# A two-helix minibinder for a bacterial isochorismatase-like protein

How does a binder grip a surface made largely of small side chains and loops? This site on a bacterial isochorismatase-like domain-containing protein is rich in alanine, glycine and valine, with a proline and scattered charges among them. A partner has to cover modest nonpolar patches while accommodating the backbone groups and charged side chains beside them.

Target sequence: MATIRTGNRSALLIVDVQVGVVAAAGDISRQLDHIKLAVRKARDAGVPIIWVQHDDEELPRGSAEWQWVPALAPQVDDIRVYKQHNSSFEQTTLEAELAARGVAHIVLCGAVTGWCIRATAYAALERGYDLTLIGDGHIAKRLDTGEGTVVEADAIVREFNAVLPWLSYPGRRNRVVCAREISFH

Starting binder, 70 residues: RSFDDLSDEEKALFFEEFDVWFPAFLAYFKKLREARGDEDESEEEIAREYDAQFRYHFRSFLEQFGLELV

Predicted structure:
Amino acid sequence: MATIRTGNRSALLIVDVQVGVVAAAGDISRQLDHIKLAVRKARDAGVPIIWVQHDDEELPRGSAEWQWVPALAPQVDDIRVYKQHNSSFEQTTLEAELAARGVAHIVLCGAVTGWCIRATAYAALERGYDLTLIGDGHIAKRLDTGEGTVVEADAIVREFNAVLPWLSYPGRRNRVVCAREISFH
Amino acid sequence: RSFDDLSDEEKALFFEEFDVWFPAFLAYFKKLREARGDEDESEEEIAREYDAQFRYHFRSFLEQFGLELV
Repeated sequence: MATIRTGNRSALLIVDVQVGVVAAAGDISRQLDHIKLAVRKARDAGVPIIWVQHDDEELPRGSAEWQWVPALAPQVDDIRVYKQHNSSFEQTTLEAELAARGVAHIVLCGAVTGWCIRATAYAALERGYDLTLIGDGHIAKRLDTGEGTVVEADAIVREFNAVLPWLSYPGRRNRVVCAREISFH
Repeated sequence: RSFDDLSDEEKALFFEEFDVWFPAFLAYFKKLREARGDEDESEEEIAREYDAQFRYHFRSFLEQFGLELV
């Protein structure tokens, strides 16, 4: 059976907005502005901010490419989670960090929409969290399917924003809200 | 507030953080250019993009210290 979290707090989760992950997405200044707005709102509301940072053989920890996009500035007191797989929950400290703070609702933004964002969103819902995706705060890259077709980044973002609110998860809420409309209680 | 208004400790932190920040910016810009396939752009177009990207990202860096980009 699906598990419903008993806590009542929200957390902001910012996934993989790193040089090597997003630079190929082109100019992402609008998405970065929306992510920064969400961070400012979370800070003003005293909401935990969790930065998830990916590393693997192609994105070595400590490299310039592993660093956060330069426009983002995690504070020393923010929560850091390190991952090596698509879901931010897979073999990480994320669930323990959320539980320690009584979190039942995840506000999600970051990169990449079709990969780590989708995997993290579904994992959160399966694990019993309420989920709000910041619809203008996640970043996709153009996808070459290898079969003579390309899926444009805009299409990937629009598809996930359209689909996520319709997914069926009993006792949980899954929704998409733009950064300007996000409220942390 | 100006850079000269920072304490000696704040200035030291600024330079320590800039030494990490600037290589990350250069790596970011390099990958941005690689993804664009830039064979058809002039040096002037590349320089304008560099300046726009640098100013956008550096403004956020300065804000951490209470500074503004002029």

All structures and binding outcomes here are computed predictions, not measurements. Each trial applies one or more swaps to the current lead, the best design so far, and is compared with it. Swaps always refer to binder residues.

## The target's Ser29–Asp33 stretch

Trial 1. The short version for p.Val20Ile, p.Pro23Val and p.Tyr56Arg: likely much worse binding. In the starting design, binder Tyr56 on helix 2 lies against target Ser29, Leu32, Asp33 and Ala71, and hydrogen-bonds to Asp33 and the Ser29 backbone. Binder Val20 and Pro23 only graze the target. The variant has no reliable docked arrangement. Losing the tyrosine is a plausible cause, though the swaps are not separated.

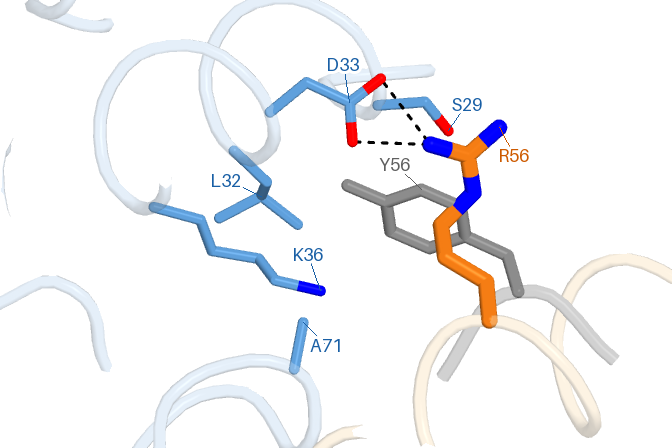
The p.Tyr56Arg swap near target Ser29, Leu32, Asp33, Lys36 and Ala71, with the old side chain gray, the new one orange and target residues blue. Each close-up shows one of several predicted models, with close polar atoms joined by dashes; the text follows the consensus of the predictions, so the two can differ.

Trial 2. Combining p.Val20Gln, p.Tyr56Met and p.Gln64Met leaves the binder far weaker in the prediction. Again it cannot be placed with confidence. Methionine is nonpolar but lacks both the ring and the hydroxyl of binder Tyr56, which may matter on this mixed surface. Binder Gln64, which rests against target Ala73, and Val20 change too, so the cause remains uncertain.

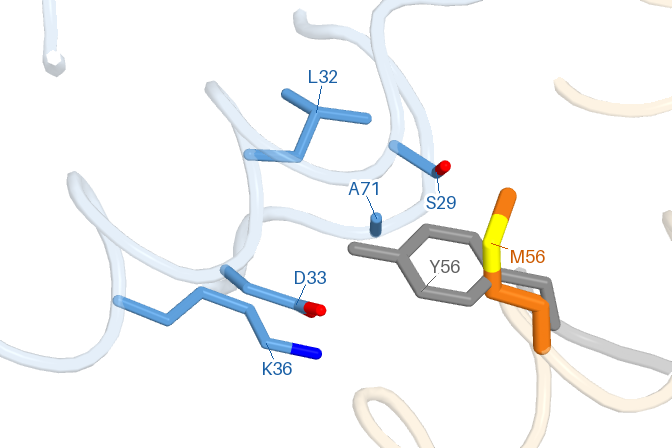
The p.Tyr56Met swap beside target Ser29, Leu32, Asp33, Lys36 and Ala71.

## Around target Ala23 and Pro70

Trial 3. The modelled interface for p.Lys31Arg is about as good as that of the current lead. Binder Lys31 on helix 1 contacts target Gly20, Ala23 and Glu65. Arginine keeps the last two and forms a salt bridge with Glu65. An exposed ion pair may only repay the cost of displacing water from its charges.

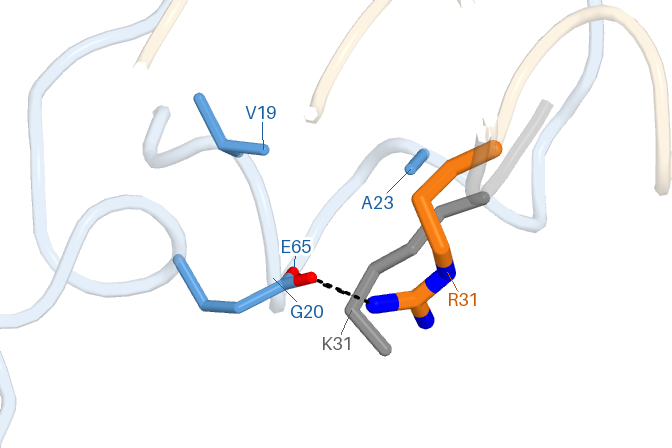
The p.Lys31Arg swap among target Val19, Gly20, Ala23 and Glu65.

Trial 4. After p.Ala35Ser, p.His57Asn and p.Gln64Leu, predicted affinity is roughly level with the current lead. Like histidine, binder Asn57 contacts target Pro70 and Ala71 and hydrogen-bonds to the Ala71 backbone. Binder Ser35 stays against target Ala24, and binder Leu64 reaches target Gln75 as well as Ala73. Binder Tyr28 loses target Ala23 and binder Tyr56 loses target Leu32, so small gains and losses may cancel.

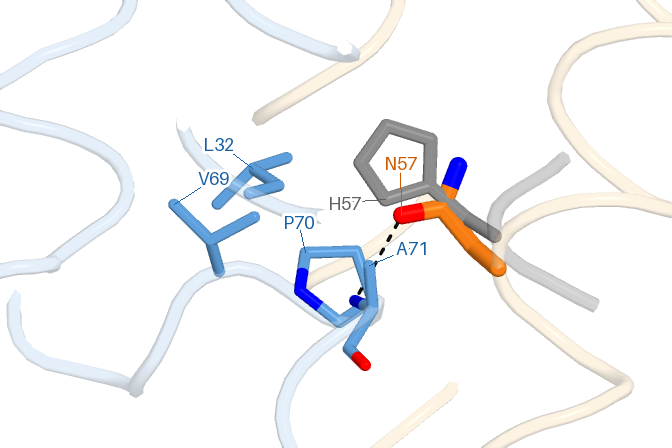
The p.His57Asn swap beside target Leu32, Val69, Pro70 and Ala71.

Trial 5. All told, the variant with p.Val20Ser, p.Tyr28Asn and p.Leu32Phe is predicted to bind far more weakly. In the lead, binder Tyr28 spans target Val19, Ala23 and Pro70, while binder Leu32 covers target Gly26. No trustworthy complex emerges for the variant. A short, polar asparagine seems ill suited to bridging that nonpolar patch, but it is not tested alone.

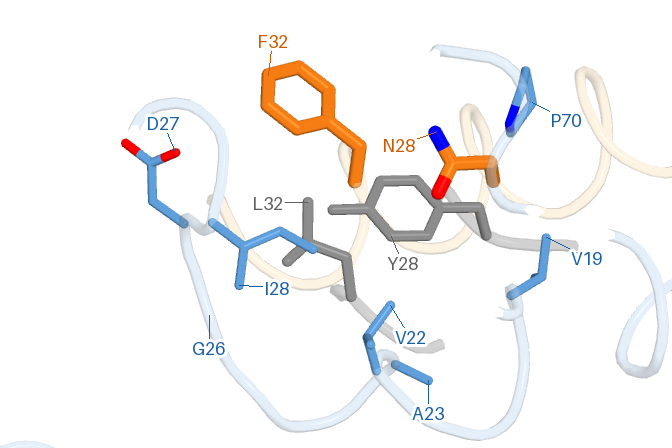
The p.Tyr28Asn and p.Leu32Phe swaps near target Val19, Ala23, Gly26, Asp27 and Pro70.

Trial 6. Were the binder to take on p.Phe25Glu, p.Tyr28Phe and p.Leu32Val, the expected result would be a large loss of binding. The docking is too uncertain to give new contacts. Glutamate puts a charge where binder Phe25 meets the ring of target Pro70, and valine shortens the side chain facing target Gly26. Either could hurt, so this does not show that binder Tyr28 needs its hydroxyl.

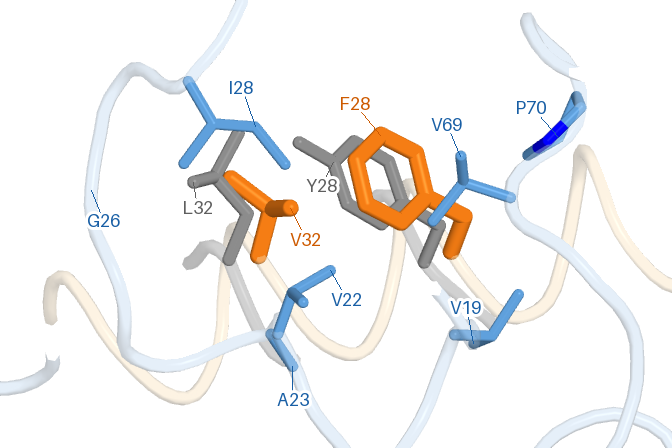
The p.Tyr28Phe and p.Leu32Val swaps near target Val19, Ala23, Gly26 and Pro70.

Trial 7. The short version for p.Val20Ala, p.Phe25Asn and p.Lys31Ala: likely much worse binding. Binder Asn25 still meets target Pro70, but binder Ala31 only brushes target Ala23, and position 20 remains marginal. Binder Trp21 loses its hydrogen bond to the target Pro70 backbone, and binder Leu32 and Tyr56 lose target Gly26 and Ala71 respectively. Shrinking these side chains together appears to loosen both helices' grip.

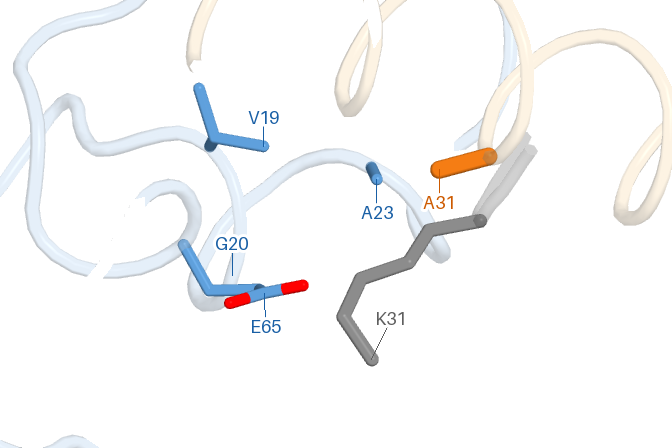
The p.Lys31Ala swap among target Val19, Gly20, Ala23 and Glu65.

Trial 8. Combining p.Val20Gln, p.Tyr28Ala and p.Lys31Gln leaves a far weaker predicted binder. It has no dependable bound position. Alanine cannot fill the space that binder Tyr28 occupies between target Val19, Ala23 and Pro70. That gap is a reasonable suspect, although the glutamines may contribute.

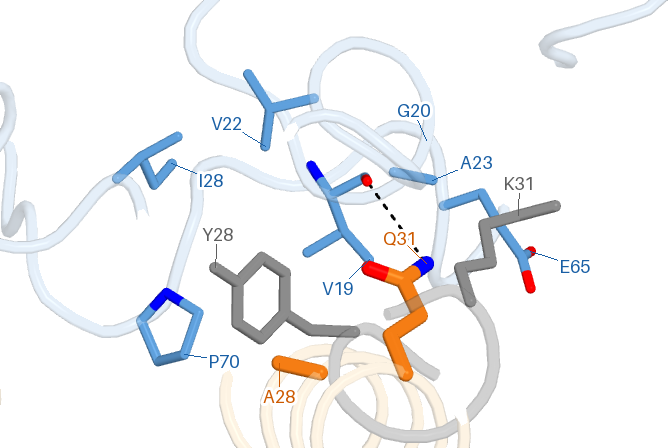
The p.Tyr28Ala and p.Lys31Gln swaps near target Val19, Gly20, Ala23, Glu65 and Pro70.

Trial 9. The interface for p.Trp21Leu is likely about equal to that of the current lead. Leucine keeps contact with target Pro70 but cannot make tryptophan's hydrogen bond to its backbone. Binder Phe25 and Tyr28 slip off that proline, and binder Ser60 loses its bond to the target Ala71 backbone. In apparent compensation, binder Val20 settles against target Gln67, while binder His57 gains target Val69 and a backbone-to-backbone bond with Ala71.

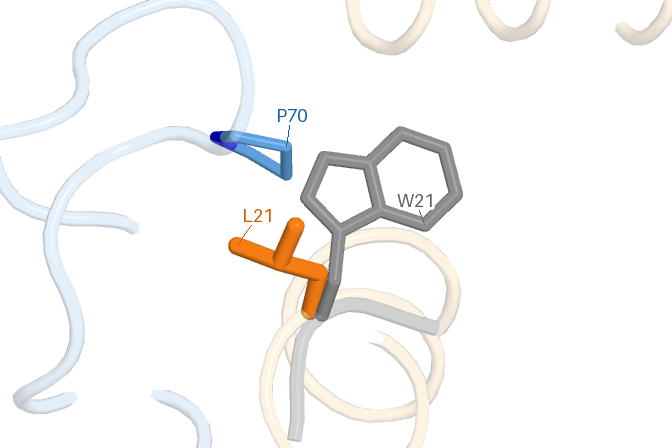
The p.Trp21Leu swap beside target Pro70.

Trial 10. After p.Lys31Leu, the binder shows a predicted gain in affinity over the current lead. Leucine gives up lysine's contacts with target Gly20 and Glu65 and keeps only Ala23. Since arginine's salt bridge brings no clear benefit, a nonpolar cover for the alanine may matter more than charge pairing. Leucine also suits a helix well. This variant becomes the current lead.

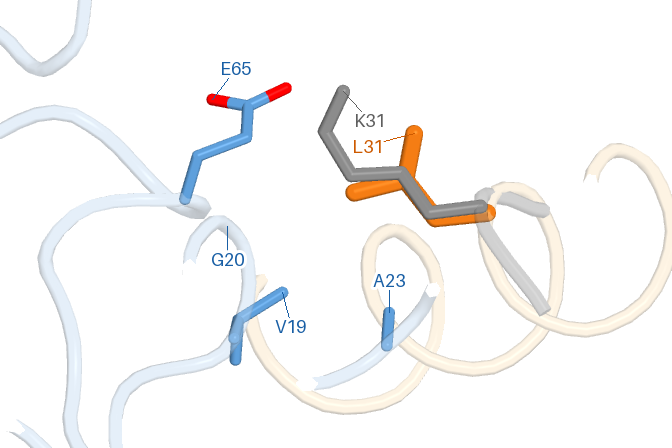
The p.Lys31Leu swap among target Val19, Gly20, Ala23 and Glu65.

## Target Gly26 and Lys36

Trial 11. All told, the variant with p.Leu32Phe, p.Ile46Val and p.Ser60Gly is predicted to bind more strongly. Binder Phe32 contacts target Asp27 as well as Gly26, where a flat ring can approach the backbone closely. Binder Gly60 gives up serine's hydrogen bonds to target Lys36 and the Ala71 backbone, while binder Glu63 gains a salt bridge to Lys36. Binder Ala27 leaves target Ala64, and position 46 has no lasting contact. No swap can take sole credit, and all three enter the current lead.

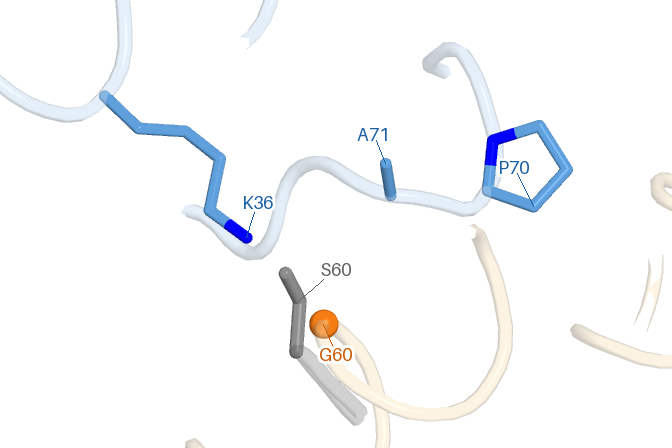
The p.Ser60Gly swap near target Lys36, Pro70 and Ala71.

Trial 12. Were the binder to take on p.Phe25Trp, p.Phe32Leu and p.Ala35Ile, the modelled result would be a loss of binding. Binder Trp25 meets target Pro70 as phenylalanine does, and binder Ile35 adds target Ala23 to Ala24. Binder Leu32 keeps target Gly26 but loses Asp27. Either the ring at position 32 is missed or the extra bulk elsewhere fits poorly.

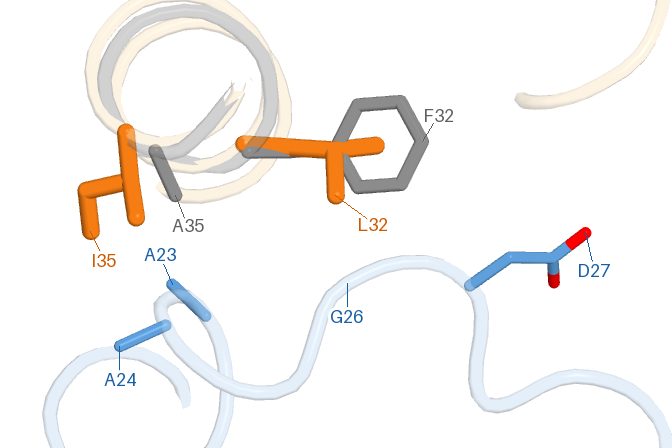
The p.Phe32Leu and p.Ala35Ile swaps beside target Ala23, Ala24, Gly26 and Asp27.

## The binder's outer positions and target Asp27

Trial 13. The short version for p.Phe22Leu: likely no change in binding. Neither side chain at this helix 1 position makes steady contact with the target. Exchanging one hydrophobic residue for another here seems to leave the binding face undisturbed.

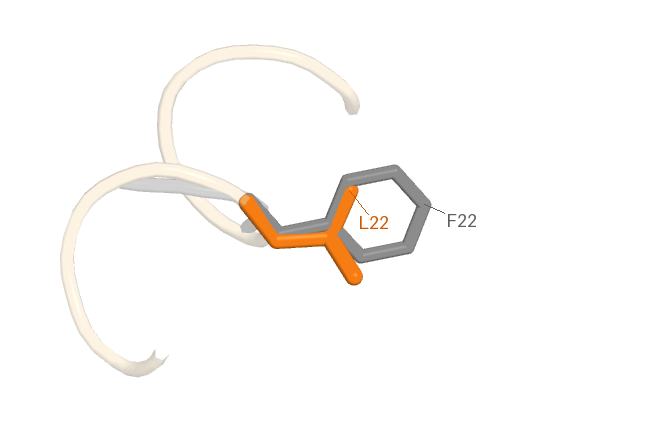
The p.Phe22Leu swap, with no target residue near enough to draw.

Trial 14. Combining p.Glu17Arg, p.Phe22Leu and p.Gly37Leu leaves a stronger predicted binder. None of these helix 1 positions steadily touches the target, before or after. The only new proximity puts binder Glu49 near the like-charged target Asp27, so contacts do not explain the gain. With p.Phe22Leu neutral alone, the other swaps are probably involved, perhaps through overall charge or a firmer helix once glycine is replaced. All three join the current lead.

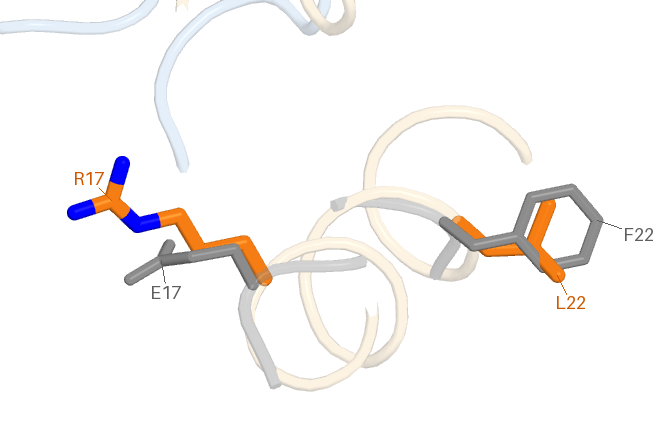
The p.Glu17Arg and p.Phe22Leu swaps, with no target residue near enough to draw.

Trial 15. The interface for p.Ala12Glu, p.Ala52Arg and p.Val70Pro is likely on a par with that of the current lead. Binder Arg52 on helix 2 forms a salt bridge with target Asp27, where alanine has no steady contact. Binder positions 12 and 70 stay clear of the target. As in trial 3, an added ion pair comes without a clear benefit, possibly because water competes for it.

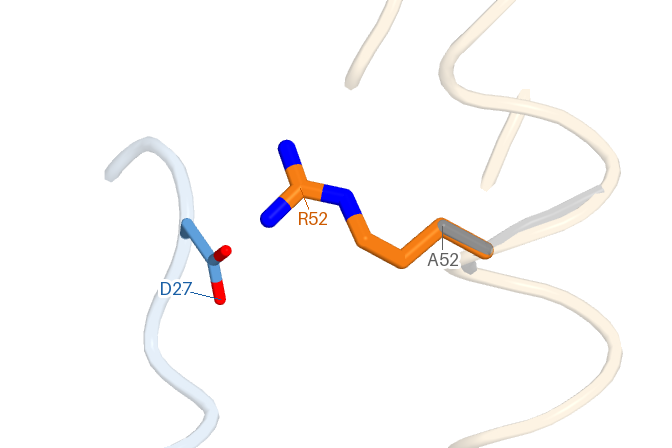
The p.Ala52Arg swap beside target Asp27.

## Target Ala64–Ala71 and the supporting helices

Trial 16. After p.Pro23Tyr, p.Ala24Trp and p.Phe32Leu, predicted affinity falls far below that of the current lead. Binder Tyr23 makes fuller contact with target Ala64 than proline does, and binder Trp24 takes alanine's place against target Gln67. Binder Leu32, however, is off target Gly26 and only skims Ala23. Binder Tyr56 gains a bond to the target Asp33 backbone, and binder Glu49 moves away from target Asp27, but these do not compensate. The new rings may prop helix 1 away from the surface.

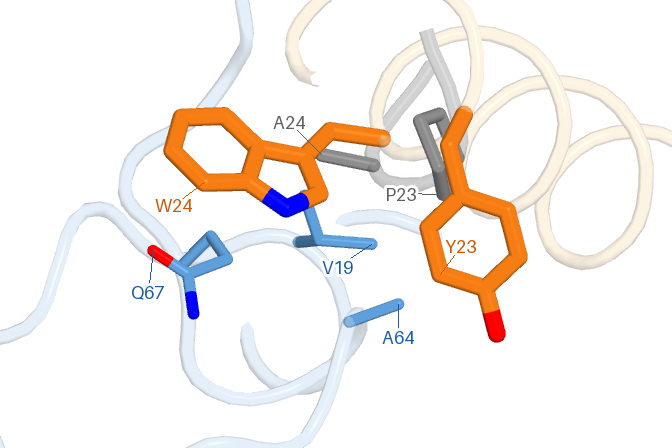
The p.Ala24Trp and p.Pro23Tyr swaps near target Val19, Ala64 and Gln67.

Trial 17. All told, the p.Ala47Ser variant is expected to bind much like the current lead. This helix 2 position has no persistent target contact with either residue, and the added hydroxyl appears to be tolerated.

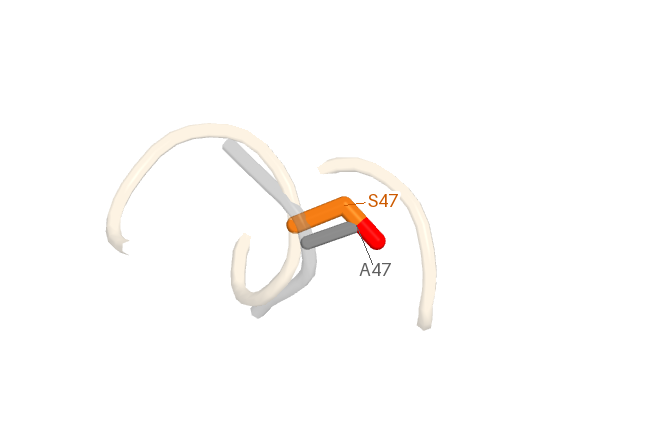
The p.Ala47Ser swap, with no target residue near enough to draw.

Trial 18. Were the binder to take on p.Phe25Ala, p.Leu31Met and p.His57Phe, the predicted result would be a large loss of binding. Binder Ala25 hardly reaches target Pro70, and binder Met31 shifts from target Ala23 to Gly20. Binder Phe57 adds target Leu32 but loses the hydrogen bond to the Ala71 backbone. Binder Trp21 loses its bond to target Pro70, binder Tyr28 trades that proline for Val22, and binder Ala24 leaves target Gln67. New contacts from binder Gln53 to target Asp27 and Ile28 apparently cannot offset the disruption around the proline.

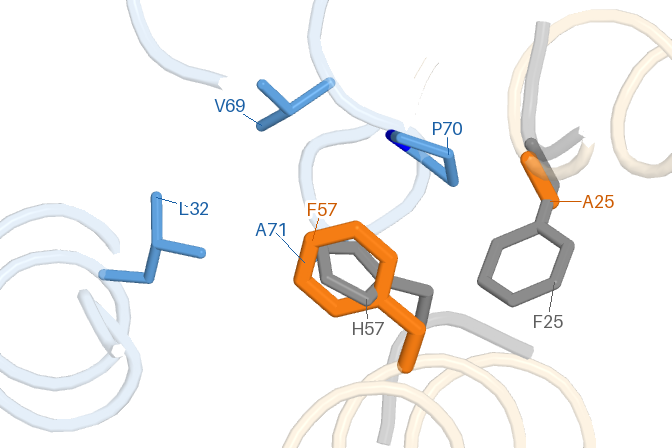
The p.His57Phe and p.Phe25Ala swaps near target Leu32, Val69, Pro70 and Ala71.

## The whole interface

The best design is the lead from trial 14, carrying p.Glu17Arg, p.Phe22Leu, p.Lys31Leu, p.Leu32Phe, p.Gly37Leu, p.Ile46Val and p.Ser60Gly. Its interface is modelled with confidence, and it is predicted to bind far better than the starting design.

Final sequence: RSFDDLSDEEKALFFERFDVWLPAFLAYFKLFREARLDEDESEEEVAREYDAQFRYHFRGFLEQFGLELV

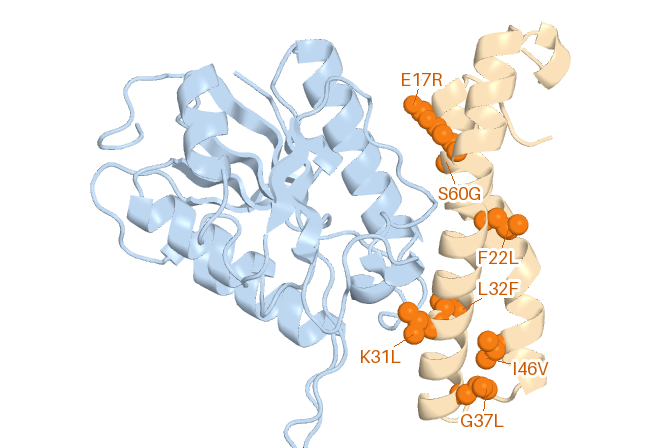
The final complex, with the target pale blue, the binder pale orange and side chains that differ from the start as orange spheres.

The predictions favor a hydrophobic helix 1 face, with binder Trp21, Phe25 and Tyr28 around target Pro70, although leucine can serve at position 21. They favor binder Leu31 against target Ala23, the only gain traced to a single swap, and less certainly binder Phe32 over target Gly26. Alanine fits at binder positions 24 and 35.

On helix 2, they favor keeping binder Tyr56 across the target's Ser29–Asp33 stretch, and histidine or asparagine at binder position 57 to hydrogen-bond with the target Ala71 backbone. Binder Gly60 accompanies a salt bridge from binder Glu63 to target Lys36. Positions off the interface also seem worth varying.

The predictions argue against small or strongly polar replacements at binder positions 25 and 28, removing binder Tyr56, and large rings at binder positions 23 and 24, though all these warnings rest on combined swaps. Adding salt bridges to target Glu65 or Asp27 offers no clear predicted advantage.